# Mutations at the interface of a nanobody and a cupin domain

The target was a cupin domain-containing protein from Actinomycetes, possibly represented here by a single domain.

Target sequence: MGDLFEESVNGSPAVNRFVDTIGFSFGVDARKSRLTPKSFDHLEVFLGVLEPYGSTGVEPYSHGDSEELLLVIDGEVEATVGDQTFHLSALDSLPYSSSKAHRVAESAGEQATVLWAIAPPSY

Starting nanobody, numbered sequentially rather than by an antibody scheme: QVQLQESGGGLVQAGGSLRLSCAASGSSLSLYNVTWYRQAPGKQREWVATMYIDAFPMYASSVEGRFTLSRDNAKNTVYLQMNSLKPEDTAVYYCNLKFLIPKYWGQGTQVTVSS

Structure prediction before any mutation:
Amino acid sequence: MGDLFEESVNGSPAVNRFVDTIGFSFGVDARKSRLTPKSFDHLEVFLGVLEPYGSTGVEPYSHGDSEELLLVIDGEVEATVGDQTFHLSALDSLPYSSSKAHRVAESAGEQATVLWAIAPPSY
Amino acid sequence: QVQLQESGGGLVQAGGSLRLSCAASGSSLSLYNVTWYRQAPGKQREWVATMYIDAFPMYASSVEGRFTLSRDNAKNTVYLQMNSLKPEDTAVYYCNLKFLIPKYWGQGTQVTVSS
């Protein structure tokens, strides 16, 4: 408990270099990496890579009670929120509550890149 | 301008092994996710494996346990070691580099697995 977390939070902002990315596997044939520090209390952002037909998982899921934005950076995905299904292509976005069941899957057979922004953090 | 060259394909009997290489010039492979795809005649292109920029490999279920990715940054090359090959693995194998939007493809290398 000695060196309190506030010393890390008092540091200068630093660029996230893509070449230094540390990701983790999730869902089915999918990988994501965090873009915001775990110490942020108000915002978390992930970059995701979905391999062909990869997804956030077989079943829809929910997490916390946050406002969430899905943005497609490249490729095409199908997003399900509650009982509604949406098709998104590059630069399309979909806002929703993270407490509603939701699922995102790559839908064109090519790798897709997406971003999730969640406020407040719920992961 | 980034250029990719696949090599290491050929004819092999079922149960055999091959190692494919994806060599790049014009940029360092360590700056990209590197993906192998394959395409057999009359079929859609199929994802095989991705080496993510943090050097983590992910494999399609059809090849997991038989294929292994590795990266040699000094040679600017990603390798796909293919063991326990089956006739179903017969295809042209392509490597692909992707950052976000610019994608780079090699010309492909033929792998034929005889029964």

All structures and effects on binding were computed by a predictive model, and none was measured.

## CDR2 and CDR1 at the target loop from F18 to G23

The first candidate changed D to T at position 54, in CDR2. The aspartate had formed a salt bridge with target R31, hydrogen-bonded to the backbone of target G23 and lain against the neighbouring I22. The modelled interaction became weaker than that of the incumbent, the best design so far, and the starting sequence was kept. No reliable binding pose emerged. Threonine can form hydrogen bonds, but it probably could not replace the charge that paired with the arginine.

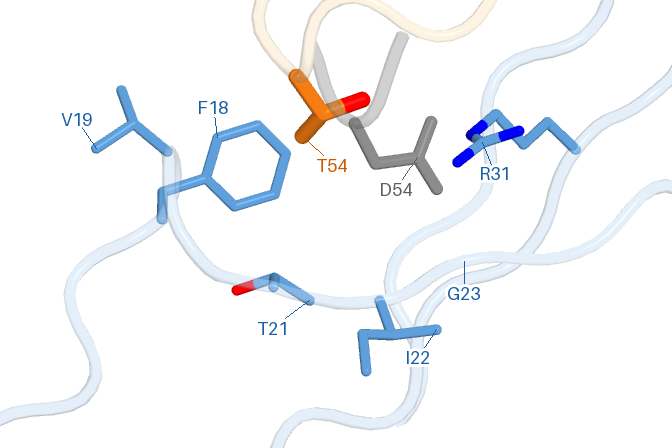
D to T at position 54, with the old side chain in gray, the new one in orange, and target residues including I22, G23 and R31 in blue. Here and below, any dashes link polar atoms that lie close in one sampled model; the text goes by what most predictions agree on, which may be fewer bonds.

The next candidate combined L to D at position 31, where the CDR1 leucine rested on target V19, with D to K at position 54, the partner of target R31. It scored far below the incumbent and was discarded. The model could not place it with confidence. A lysine facing an arginine suggested charge repulsion, although this pair alone could not separate the two mutations.

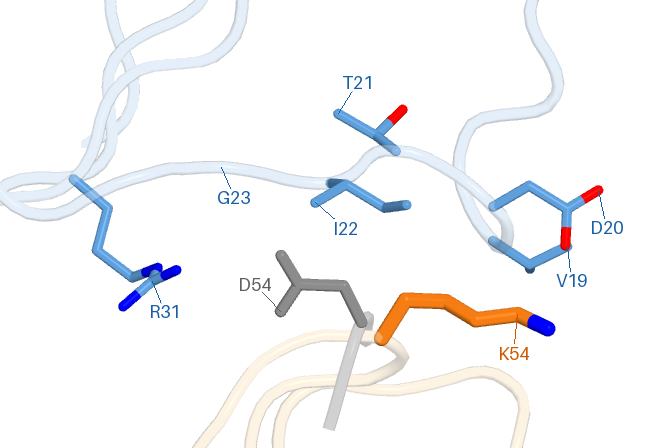
D to K at position 54, shown with target I22, G23 and R31.

## CDR3 and the residues around target F18

In CDR3, F to M at position 99 replaced a ring that lay against target F18. Predicted binding was essentially unchanged, and the incumbent stayed. M99 reached the same phenylalanine, which suggested that a flexible hydrophobic chain could serve here about as well as an aromatic one.

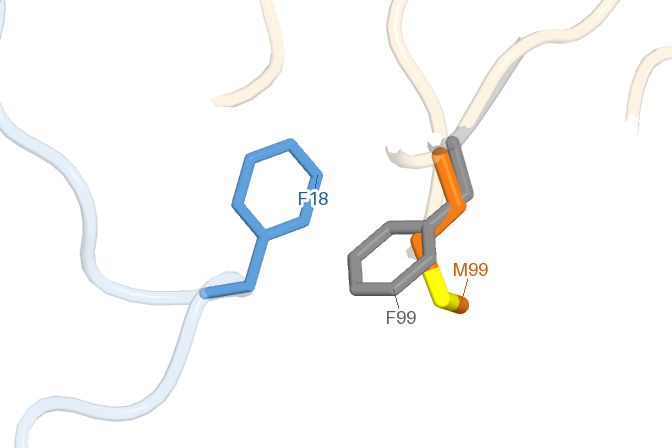
F to M at position 99, beside target F18.

L to D at position 31 was then paired with I to Y at position 101. The leucine had touched target V19, while the CDR3 isoleucine had no persistent partner. This candidate was a better predicted binder and became the incumbent. D31 still met V19, and Y101 only grazed target D74. Nearby, binder F99 added contacts with target L47 and T113, while binder L100 lost T113. A resettling of CDR3 may have helped, but neither mutation could be credited individually.

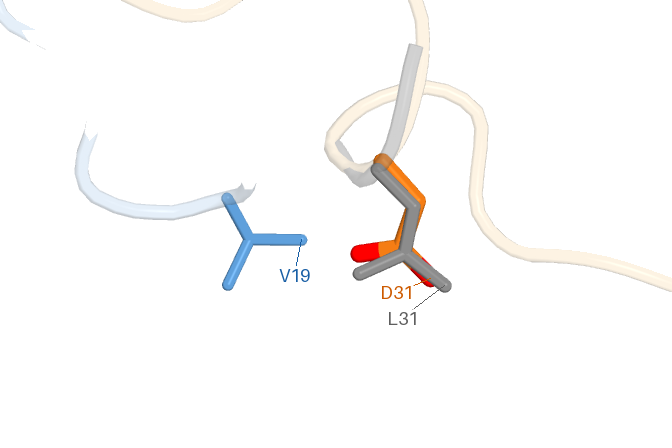
L to D at position 31, beside target V19.

## Position 54 and target R31

D to K at position 54 was next made alone, again removing the aspartate that engaged target I22, G23 and R31. The mutation was expected to reduce affinity sharply and was rejected. No dependable pose was found. Since the incumbent already carried D31, the lysine was sufficient for a large loss, probably because it turned an attraction to target R31 into a repulsion.

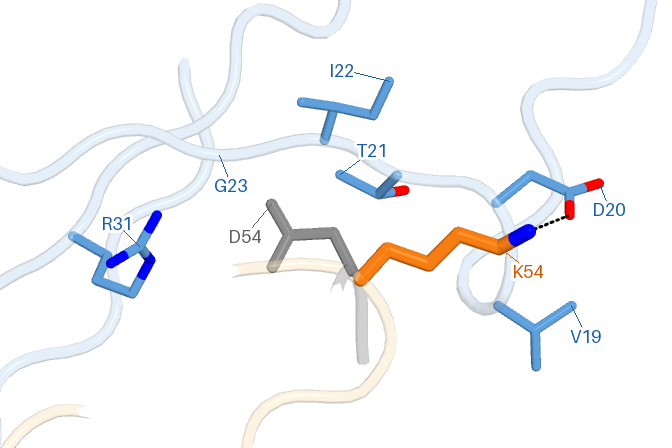
D to K at position 54, with the target stretch from V19 to G23 and target R31.

Another candidate exchanged the same salt-bridging residue for an aromatic one, through D to W at position 54. It was far inferior by the score and was set aside. Its placement on the target was again uncertain. Tryptophan offers no negative charge, and its bulk may have been hard to fit between the target's G23 backbone and R31.

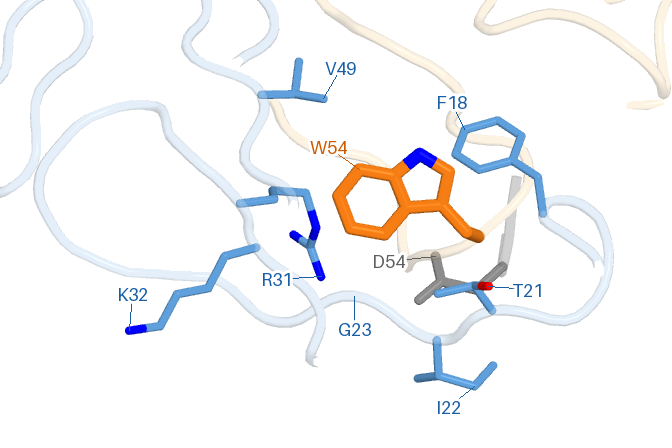
D to W at position 54, among target residues including I22, G23, R31 and V49.

## CDR3 and CDR1 at the margins of the interface

F to M at position 99 returned together with P to D at position 102. By now F99 touched target F18, L47 and T113, whereas P102 made no lasting contact. The modelled interaction grew stronger, and both mutations were carried forward. M99 kept only F18, and D102 found no steady partner. Binder T50 packed against target E51, and binder K98 against target D74. The earlier neutral result for methionine hinted that position 102 mattered, perhaps through loop shape, but that result came from a different background and did not settle the question.

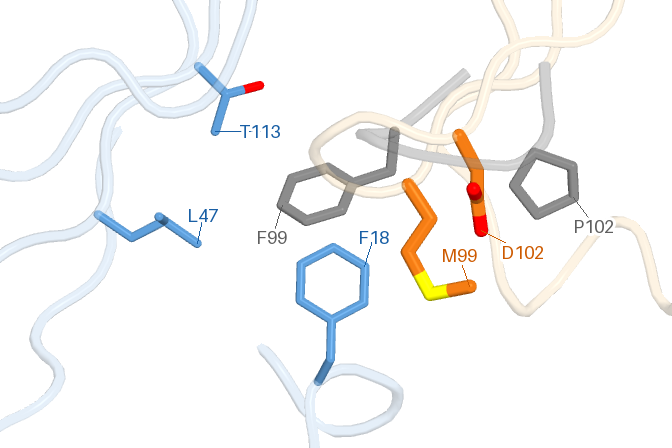
F to M at position 99 and P to D at position 102, with target F18, L47 and T113.

L to I at position 29 altered a CDR1 residue with no regular contact with the target. The result was a much poorer predicted binder, which was not retained. I29 also stayed clear of the target, while the newly gained packing of binder T50 and K98 disappeared. These small differences did not explain so large a loss. Isoleucine branches closer to the backbone than leucine and may have disturbed the nanobody's own loop packing.

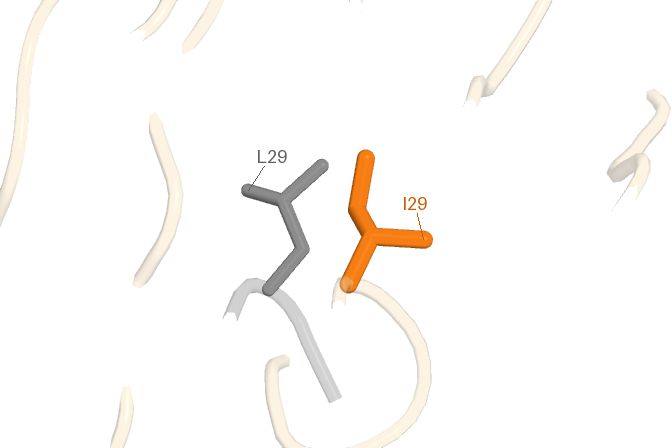
L to I at position 29, with no target residue near enough to be drawn.

## The CDR2 patch and CDR3 position 101

The following candidate joined F to L at position 56 with Y to R at position 101. F56 had lain against target R31, while Y101 had no stable partner at this stage. It scored below the incumbent and was dropped. L56 no longer held the arginine, and R101 merely brushed target D74 and A90. Binder K103 gained a salt bridge to target E110, but binder D31 lost target V19, among other shifts. Aromatic rings associate well with arginine, so the missing ring was a plausible cause, though not an isolated one.

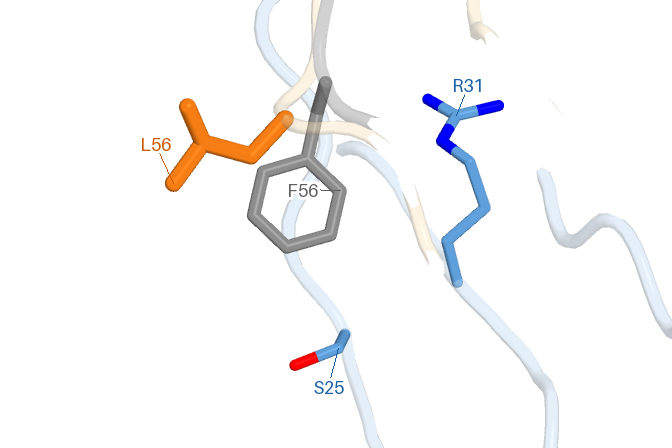
F to L at position 56, with target S25 and R31.

Y to K at position 101 changed only the tyrosine, which lacked a steady contact. The candidate scored about level with the incumbent and did not replace it. K101 scarcely reached target D74. Binder M58 gained target A30, while binder D31, T50 and K98 lost the same packing as in the preceding candidate. A positive charge at position 101 thus seemed tolerable, which pointed tentatively to position 56 as the source of the previous decline.

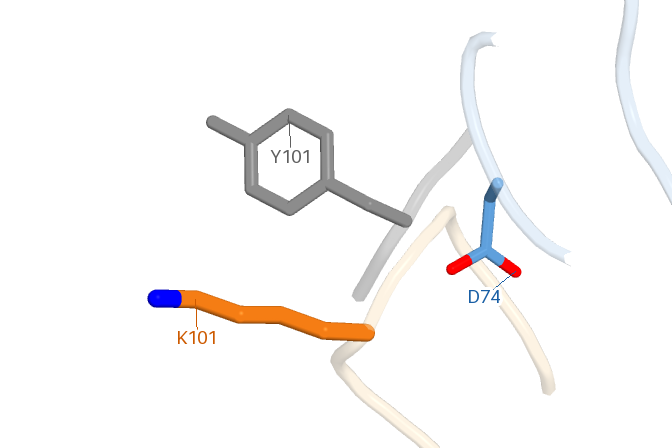
Y to K at position 101, near target D74.

D to R at position 54 replaced the aspartate held by target R31 and the G23 backbone. The modelled interaction became much weaker, and the aspartate was kept. The nanobody shifted its pose, with R54 touching target V19 and forming a salt bridge to target D20. Framework Y37 picked up target E51 and P52, while binder W47 lost its hydrogen bond to the former and its packing on the latter. The new salt bridge apparently could not compensate for the original arrangement. Like threonine, lysine and tryptophan, arginine lacked the carboxylate that suited this site.

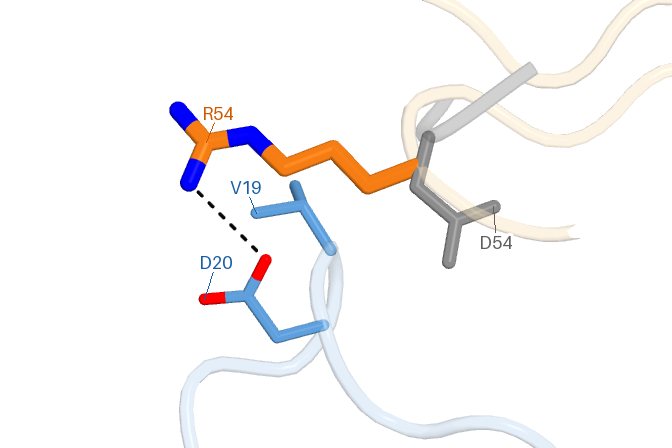
D to R at position 54, with target V19 and D20 and the old binder superimposed on the new pose.

I to M at position 53 changed the CDR2 residue that nestled against target F18, V19 and T21. Expected affinity remained about the same, so the incumbent stood. M53 retained F18 and V19 but not T21. Among other adjustments, binder Y101 hydrogen-bonded to the backbone of target I73, and binder F56 lost target R31. Methionine was probably large and nonpolar enough to cover the hydrophobic part of the loop.

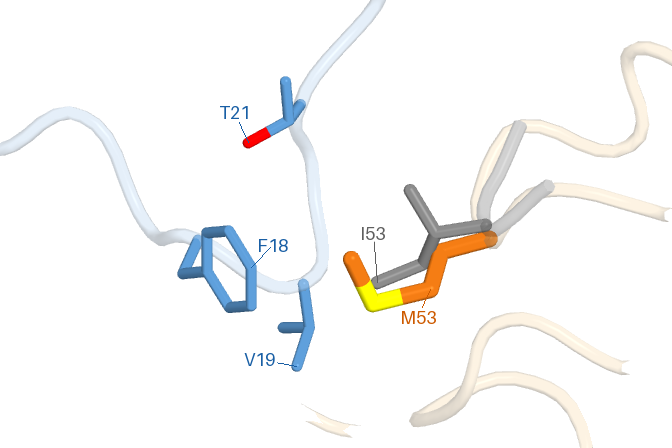
I to M at position 53, against target F18, V19 and T21.

Two adjacent mutations followed, Y to I at position 52 and I to V at position 53. The tyrosine had packed against target R31 and V49 and hydrogen-bonded to target E51, while the isoleucine covered target F18, V19 and T21. The pair was far inferior by the score and was abandoned. The model gave no trustworthy pose. Losing the ring and hydroxyl while also shortening the neighbouring side chain may have loosened CDR2 on both sides, but the share of each mutation was unknown.

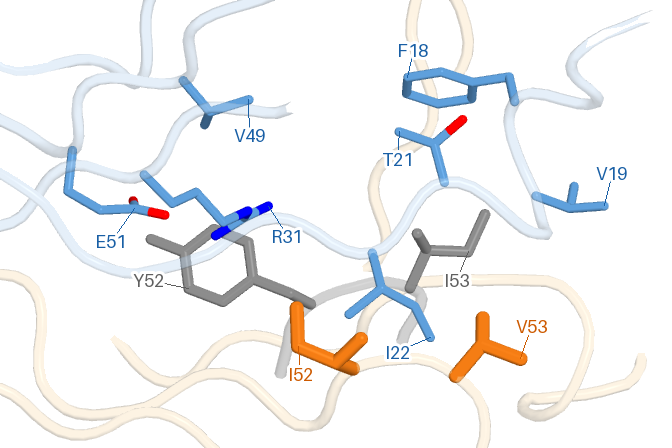
Y to I at position 52 and I to V at position 53, with target residues including F18, V19, R31, V49 and E51.

I to S at position 53 was combined with M to F at position 58. The isoleucine had contacted target F18, V19 and T21, and the methionine target D29 and R31. This combination was expected to reduce affinity greatly and was not adopted. No convincing complex was obtained. Serine offers little surface to a hydrophobic patch, and a rigid ring might not fit where methionine could bend, so either mutation could have been responsible.

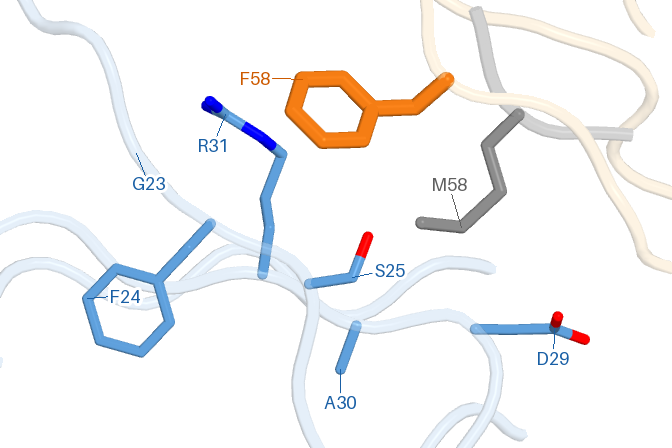
M to F at position 58, with target residues including D29, A30 and R31.

## CDR3 near target D74 and Q111, and the flanking loops

Y to P at position 101 removed the tyrosine that had no consistent hold on the target. The candidate scored above the incumbent and took its place. P101 made no steady contact either, but its neighbours moved. Binder L100 now lay against target D74, and the hydrogen bond from binder K98 switched from the backbone of target Q111 to its side chain. The extra packing of binder T50 and K98 was lost. Since tyrosine and lysine had performed alike here, proline may have helped by restricting the backbone to a favourable shape.

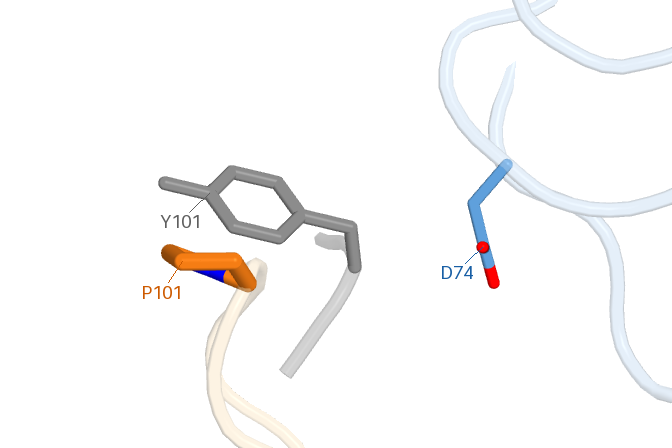
Y to P at position 101, near target D74.

The next candidate carried F to D at position 56 and K to M at position 98. F56 had rested on target R31, and K98 had formed a salt bridge with target D74 as well as its hydrogen bond to Q111. It was a far poorer predicted binder and went no further. Its pose could not be assigned reliably. Methionine can make neither of the lysine's polar interactions, and an acid near target R31 did not rescue the pair. Either the lost charge or the lost ring could have accounted for the result.

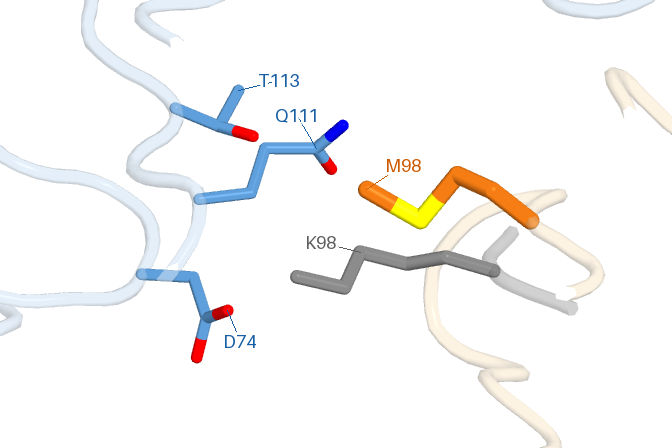
K to M at position 98, with target D74, Q111 and T113.

T to I at position 35 accompanied I to S at position 53. T35, in CDR1, had only skimmed target Q111, whereas I53 sat against target F18, V19 and T21. The modelled interaction weakened greatly, leaving the incumbent in place. I35 made fuller contact with Q111, and the bond from binder K98 returned to that residue's backbone. S53 hardly reached F18 and V19, and binder D54 lost target I22 and the G23 backbone. This suggested that a large hydrophobic residue at position 53 helped seat its neighbour, although serine was never tested alone.

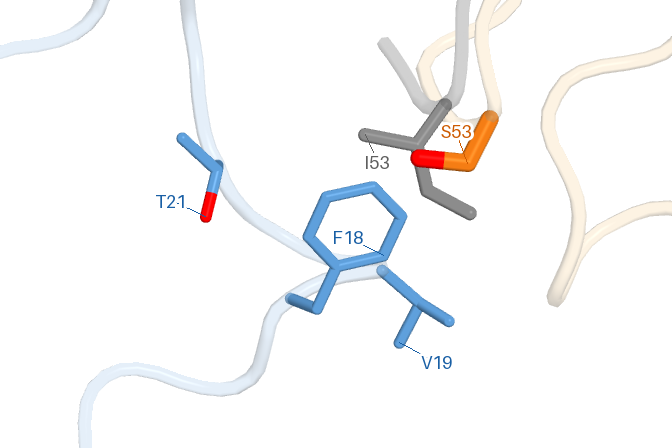
I to S at position 53, with target F18, V19 and T21.

## The CDR2 flank at target D29 and R31

F to V at position 56 was made with Y to F at position 59. The phenylalanine had lain against target R31, and the tyrosine had lightly touched target D29. The candidate scored far below the incumbent and was rejected. V56 made only marginal contact with R31, and F59 had no steady partner. With no other contacts changing, the loss of the ring at position 56, the hydroxyl at position 59, or both was the likely cause.

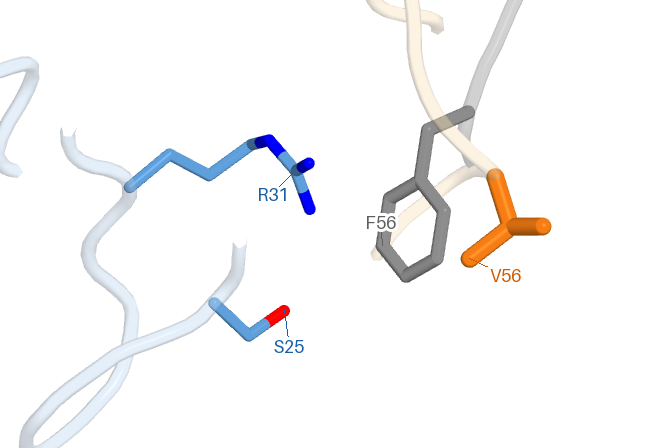
F to V at position 56, with target S25 and R31.

M to L at position 58 and M to L at position 99 replaced methionines that touched target D29 and F18, respectively. Together they were expected to reduce affinity substantially, and neither was kept. L99 still met F18, but L58 contacted target R31 instead of D29, and the pose shifted. Binder Y37 engaged target E51 and P52 at the expense of binder W47, binder Q44 reached target Y53, and binder D31 lost target V19. This resembled the rearrangement seen with R54. Leucine's branched shape may have fitted poorly at one or both sites.

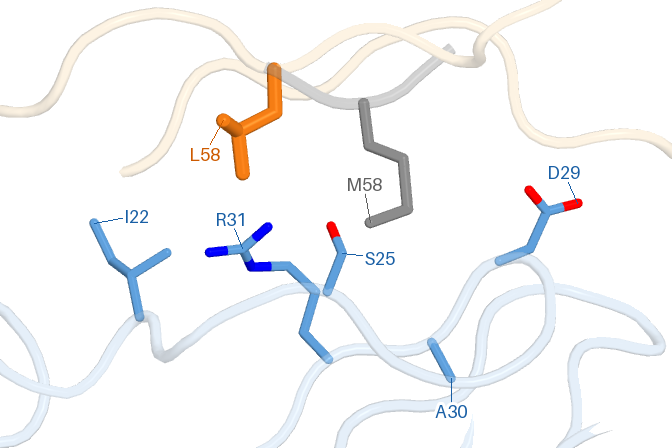
M to L at position 58, with target residues including D29, A30 and R31.

## What the predictions favoured

The best design overall was the incumbent established by proline at position 101: QVQLQESGGGLVQAGGSLRLSCAASGSSLSDYNVTWYRQAPGKQREWVATMYIDAFPMYASSVEGRFTLSRDNAKNTVYLQMNSLKPEDTAVYYCNLKMLPDKYWGQGTQVTVSS

It carried L to D at position 31, F to M at position 99, Y to P at position 101 (originally isoleucine) and P to D at position 102. It was a far better predicted binder than the starting nanobody, and its interface was modelled with confidence.

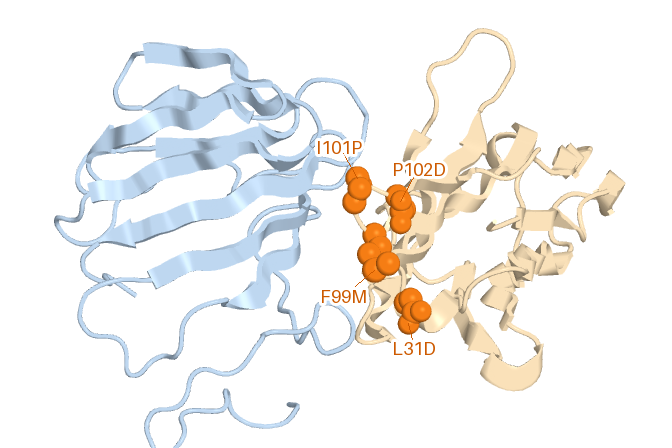
The whole final complex, with the target in pale blue, the binder in pale orange and the side chains that differ from the start as orange spheres.

The clearest predicted preference was for aspartate at binder position 54, bridging target R31 and the G23 backbone. Every neutral or basic replacement tried there scored lower. Around it, the predictions favoured a sizeable hydrophobic residue, isoleucine or methionine, at position 53 against target F18 and V19. They also favoured keeping Y52 against target R31, V49 and E51, F56 against target R31, and M58 against target D29, although these were only ever changed in pairs.

In CDR3, the best design presented K98 and K103 to acidic target D74, with L100 against target D74 and T113. Position 99 accepted phenylalanine or methionine against target F18. Binder W47 and T50 hydrogen-bonded to target E51, and binder R45 paired with target E110. These three, like L100 and K103, were never mutated, so their importance rested on the modelled contacts alone.

Overall, the predictions favoured preserving the CDR2 core and adjusting the CDR3 margin, where proline at position 101 was the only gain traced to a single mutation. They argued against a positive charge at position 54 and, less directly, against small side chains at positions 53 and 56 or an uncharged one at position 98. They also cautioned against assuming that a residue away from the target, such as binder L29, could be exchanged freely.